Interviewer: How does a small protein grip an exposed strand edge and a greasy patch ringed by charges? That is the problem posed by this site on a Nudix hydrolase domain-containing protein from Colletotrichum.

The target is: MAPSALPEEPQMFITSCGTVTVDLNARRVLLVYNKRHRIHQLPKGRKNIGEDLLAAALRETREETGVVVTPIPLQIRTRATPADAPPGAPDITEETDSTEPVAVCHYPDPNSGAMKMVFYFVVEGRSGLAPNGWTGEDRSKFDIIWVDFAEAADKLAFKEDGMVVTKALEDLRVSGYDA

The starting minibinder is: MTLKEKVLEIFKNFFGIDDDNEDNFTITRDDDGIIEVISKDGRYVSLFTKNGKKLLSILFFYDR

Designer: The structures and binding effects we discuss all come from computation, not measurement. Residues numbered up to 64 here are the binder's, and higher numbers are the target's. The starting design pairs its fourth strand with the target's V102 to H106 and lays side chains against the helix bearing M163. Each variant is compared with the reference, the best design so far.

Interviewer: Loop residue R43 sits near a like charge, the target's R79. Is R43Y predicted to weaken the interaction?

Designer: Yes, severely, and no reliable pose emerges. Removing a repulsion sounds helpful, so the contacts don't explain this.

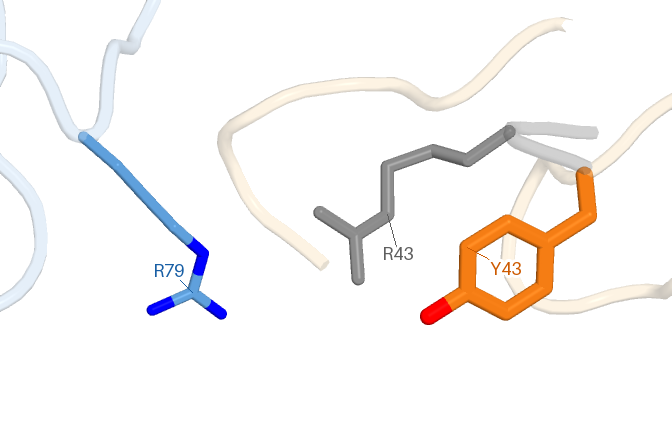
R43Y near the target's R79, laid onto the earlier design's pose, with the old side chain gray, the new one orange and target residues blue. In every panel, a dashed line is a polar contact in that particular model; the discussion ignores those that don't recur across predictions.

Interviewer: Take R43K, S57Y and F60W together. R43 neighbors R79, strand residue S57 pairs its backbone with H106, and F60 rests against A103, M163, V164 and K167. Does this variant outperform the reference in prediction?

Designer: No, it falls far behind, with no trustworthy placement. Tryptophan might crowd the space between the target's strand and helix, but any of the edits could be responsible.

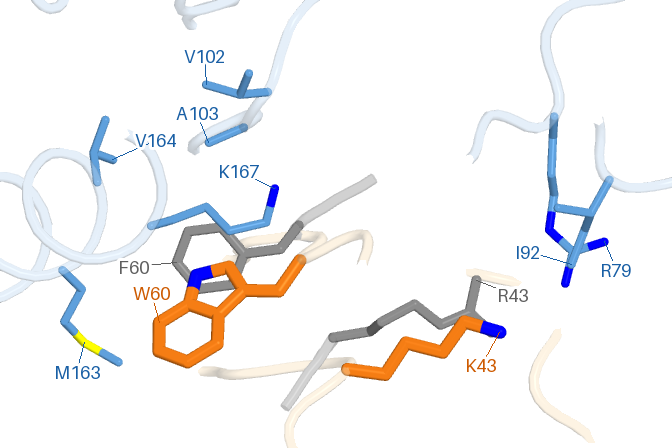
F60W and R43K, with target residues including R79, A103, M163, V164 and K167.

Interviewer: I'm weighing an order for I58M, Y62W and D63G. Strand residue I58 touches C105, E160 and M163. In the tail, Y62 meets I76, P101, V102 and K167, and D63 forms a salt bridge with R77. Is predicted binding better or worse?

Designer: Worse, and the pose is uncertain. Glycine gives up the charge and may loosen the tail, though the edits can't be separated.

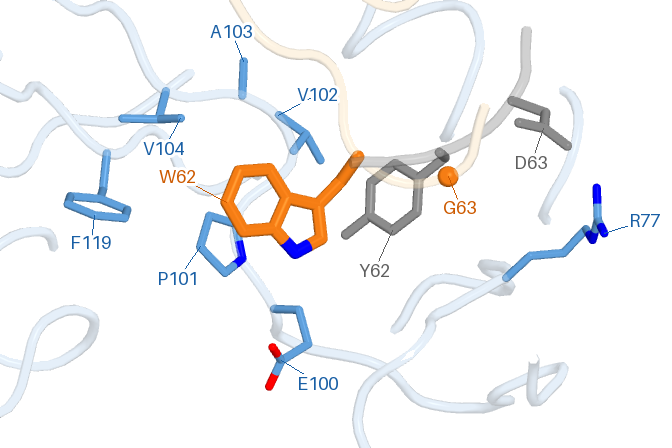
Y62W and D63G, with target residues including R77, P101 and V102.

Interviewer: What about I38V, F61W and Y62H? I38, on the second strand, grazes M163. F61 covers P101 through V104, and Y62 lies by I76. Is the prediction better, worse or the same?

Designer: Worse. With no dependable pose, I can only suspect that reshaping adjacent rings disturbs the tail's fit.

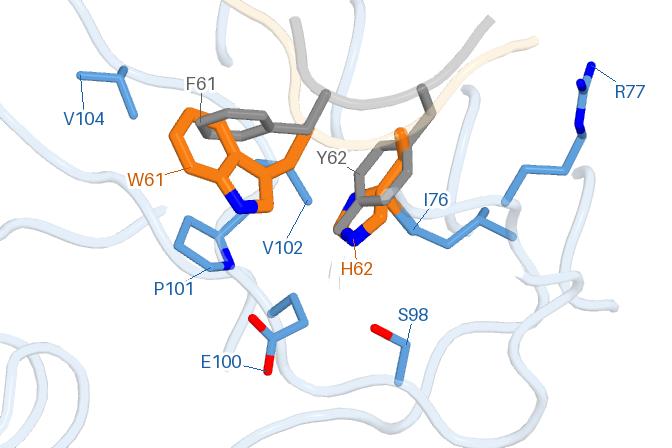
Y62H and F61W, with target residues including I76, P101, V102 and V104.

Interviewer: L56, on the pairing strand, leans on the target's E160. Does L56A weaken the modelled interaction?

Designer: No, it tightens, and this becomes the reference. Alanine still touches E160, L47 now reaches it too, and R64 meets V174. The smaller side chain probably lets the binder's sheet settle closer.

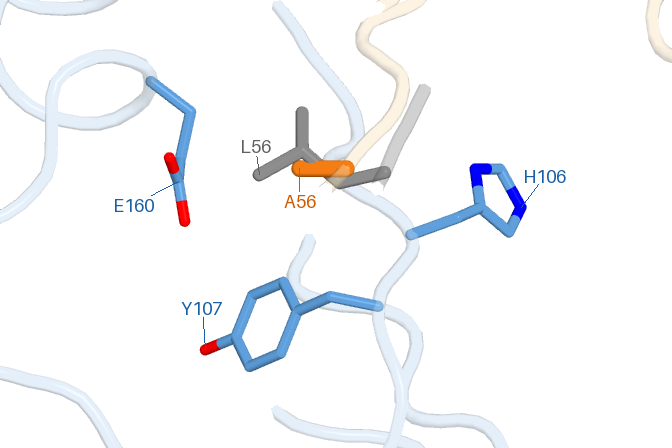
L56A, with the target's H106, Y107 and E160.

Interviewer: In this reference, D63 makes a backbone hydrogen bond with R77. Is D63E expected to outperform it?

Designer: Yes, and we keep it. The backbone bond stays, and the extra methylene apparently brings the carboxylate within salt-bridge reach of R79. L47 also gains contact with M163, and Y62's backbone bonds to K167.

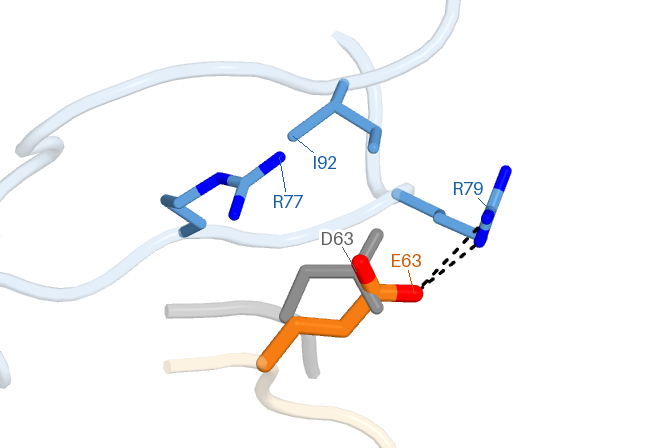
D63E, with the target's R77, R79 and I92.

Interviewer: So E63 holds both R77 and R79. If I order E63P, should I expect better or worse binding?

Designer: Worse, by the prediction. Proline only brushes the target, and Y62 slips off L74 and I76. Lacking both a charge and a backbone NH, proline seems ill suited to holding those arginines.

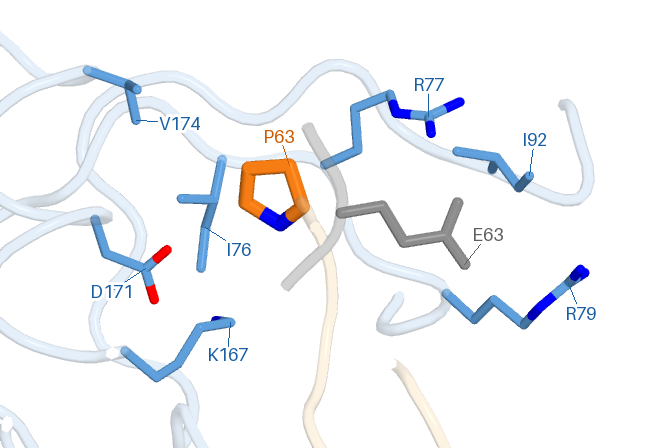
E63P, with target residues including I76, R77 and R79.

Interviewer: Consider I10T and E36D. I10, in the first helix, has no lasting target contact. E36, on the second strand, lies against K159 and forms a salt bridge with it. Better, worse or the same?

Designer: Predicted binding is better, so both carry forward. Aspartate keeps the bridge without the packing, and T10 stays clear of the target. The contacts offer no clear reason for the gain.

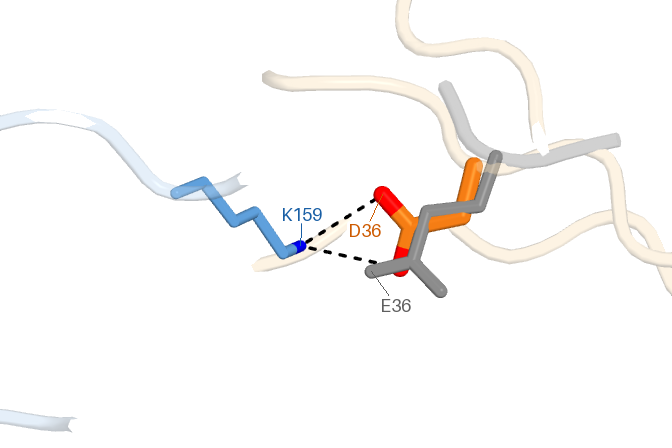
E36D, with the target's K159.

Interviewer: Now R43L, F61Y and Y62H. R43 is near R79, F61 covers P101 through V104 plus F119, and Y62 spreads across L74, I76, T78, S98, E100 and V102. Do they weaken the computed interaction?

Designer: Yes. L43 makes no stable contact, while Y61 keeps phenylalanine's partners. H62 bonds to D171 but covers less surface, and R64 loses a backbone bond to R77. Those losses may matter, but no edit is isolated.

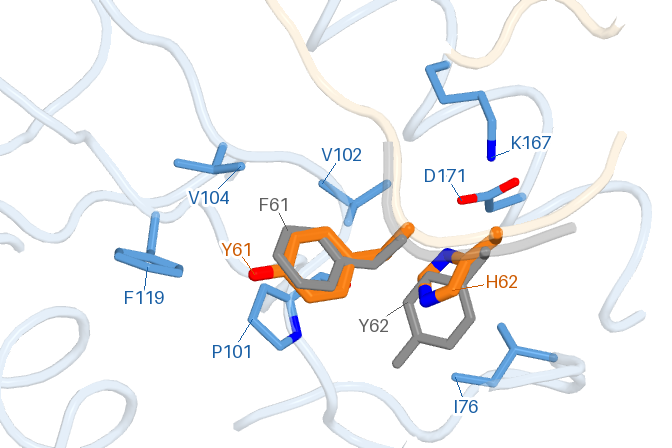
Y62H and F61Y, with target residues including I76, V102, F119 and D171.

Interviewer: D36 pairs with K159, A56 touches E160, and F60 fills the patch by M163 and V164. Does a variant with D36E, A56D and F60M beat the reference?

Designer: No, it is predicted to do far worse, without a credible pose. Aspartate beside E160 could be repelled, and methionine loses the ring's broad face. Either is plausible.

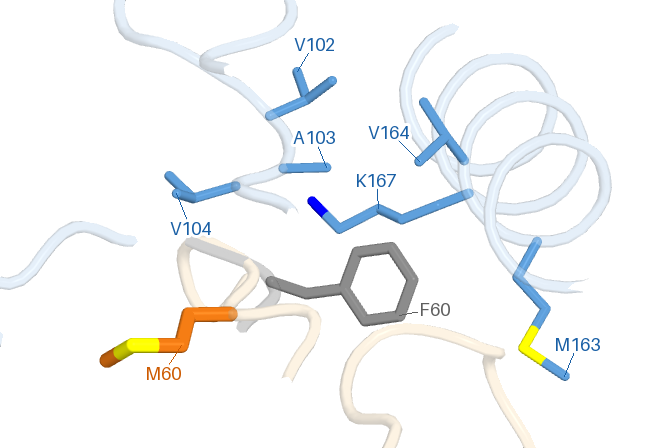
F60M, with target residues including A103, M163, V164 and K167.

Interviewer: A56L would restore leucine where alanine meets E160. Before I order it, does predicted binding improve or drop?

Designer: It drops sharply. Leucine touches Y107 as well as E160, but L47 loses E160 and R64 loses its backbone bond to R77. This mirrors L56A and suggests that bulk here props the surfaces apart.

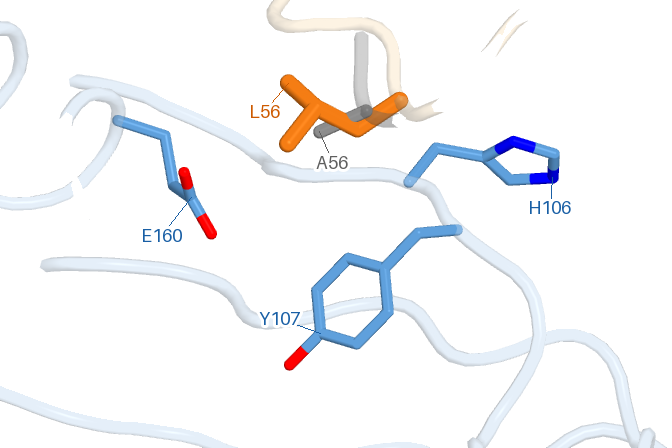
A56L, with the target's H106, Y107 and E160.

Interviewer: Take N13D, L59E and R64N. Helical N13 has no steady partner, and L59 both packs and pairs with V104. Terminal R64 contacts R77 and V174 and forms a salt bridge with E170. How does the prediction compare?

Designer: Better, and all three join the reference. D13 stays off the target, E59 keeps only the backbone pairing, and N64 bonds to D171 while touching V174. Y62 lets go of T78 and S98. A compact amide may suit the helix surface, but the credit belongs to the set.

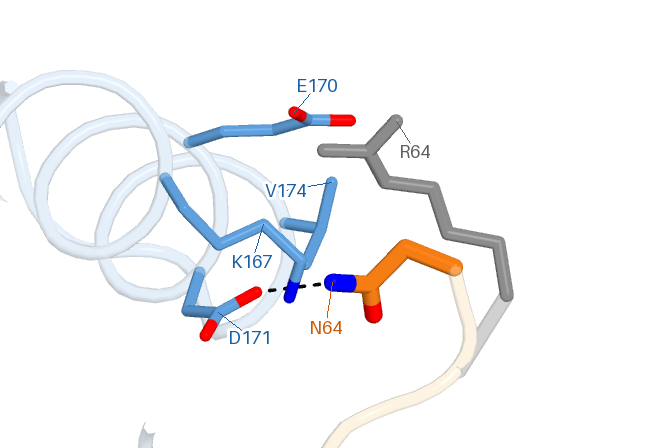
R64N, with the target's K167, E170, D171 and V174.

Interviewer: L47, on the third strand, lies against K159, E160 and M163. A56 meets E160, and E63 holds R77 and R79. Do L47N, A56E and E63K weaken the modelled interaction?

Designer: Yes, greatly. N47 retains just a hydrogen bond to E160, E56 puts a like charge beside E160, and K63 disengages. The D30 bridge to K159 also disappears. Mismatched charges and lost packing probably combine.

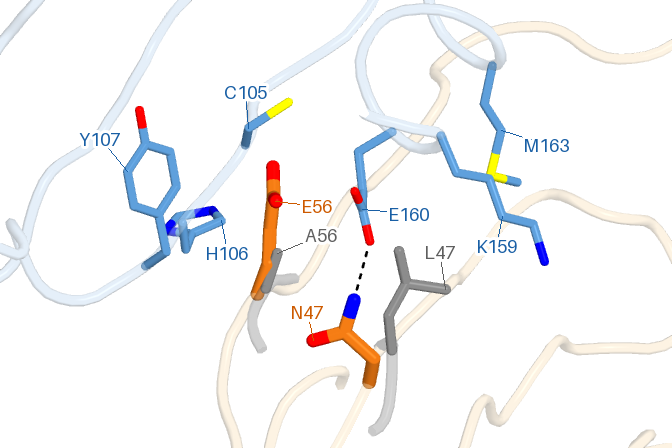
A56E and L47N, with target residues including Y107, K159, E160 and M163.

Interviewer: Loop residue N51 makes no lasting target contact. Does N51D outperform the reference?

Designer: No, they are predicted to perform alike, so the reference stands. Aspartate finds no partner either, which presumably explains it.

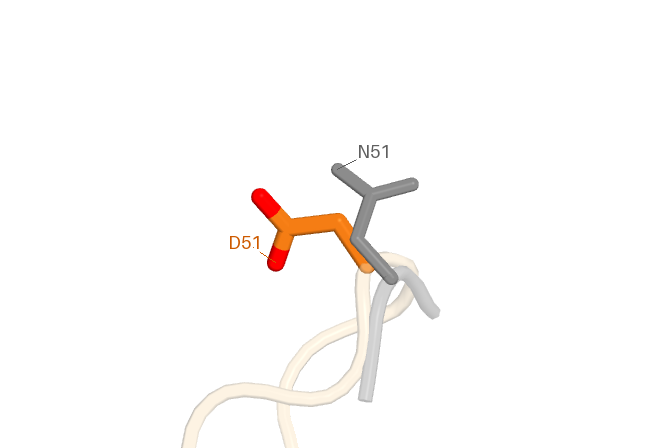
N51D, with no target residue close enough to draw.

Interviewer: I'm considering R29K, K53E and Y62S. R29, on the first strand, and loop residue K53 lack steady contacts. Y62 touches L74, I76, E100 through V102 and D171, and its backbone bonds to K167. Better or worse?

Designer: Predicted binding improves, and we keep all three. K29 and E53 stay off the target. S62 still touches I76 and forms side-chain hydrogen bonds with K167 and D171, while N64 bonds to R77's backbone. Polar bonds may make up for the ring, though the other edits also lower the net charge.

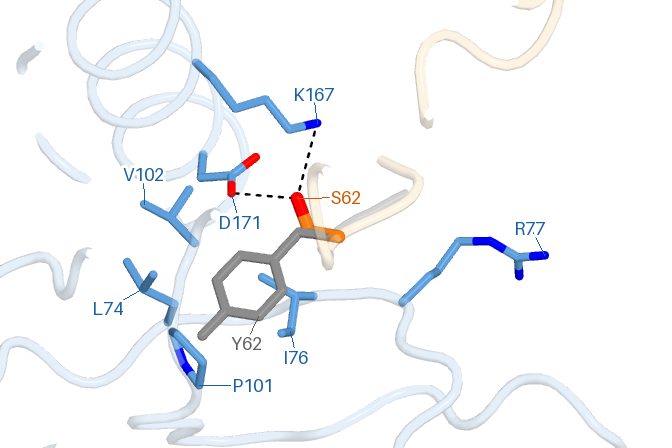
Y62S, with target residues including I76, R77, K167 and D171.

Interviewer: Which design comes out best overall?

Designer: That one. It carries I10T, N13D, R29K, E36D, K53E, L56A, L59E, Y62S, D63E and R64N, and is predicted to bind far better than the start, with a confident interface.

Its sequence is: MTLKEKVLETFKDFFGIDDDNEDNFTITKDDDGIIDVISKDGRYVSLFTKNGEKLASIEFFSEN

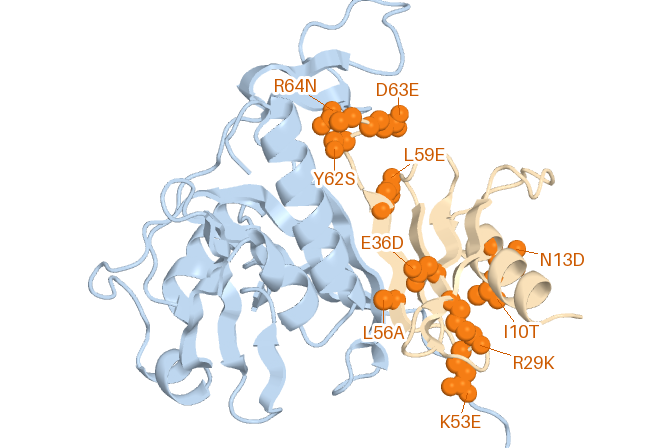
The final complex, with the target pale blue, the binder pale orange and side chains that differ from the start as orange spheres.

Interviewer: What does this target want from a binder?

Designer: The predictions favor a strand whose backbone at 57, 59 and 61 pairs with the target's H106, V104 and V102. Hydrophobic V45, L47, I58 and F60 gather around M163, and F61 covers the target's strand, though none of these is tested alone. Acids at 30 and 36 meet K159, and small polar residues at 62 and 64 can engage K167 and D171.

The clearest preferences are for alanine at 56, beside E160, and glutamate at 63, reaching R79. Keep R43, despite its unexplained role. Avoid leucine at 56, proline at 63 and tyrosine at 43. On less direct evidence, also avoid an acid at 56, a positive charge at 63, and replacing the rings at 60 and 61.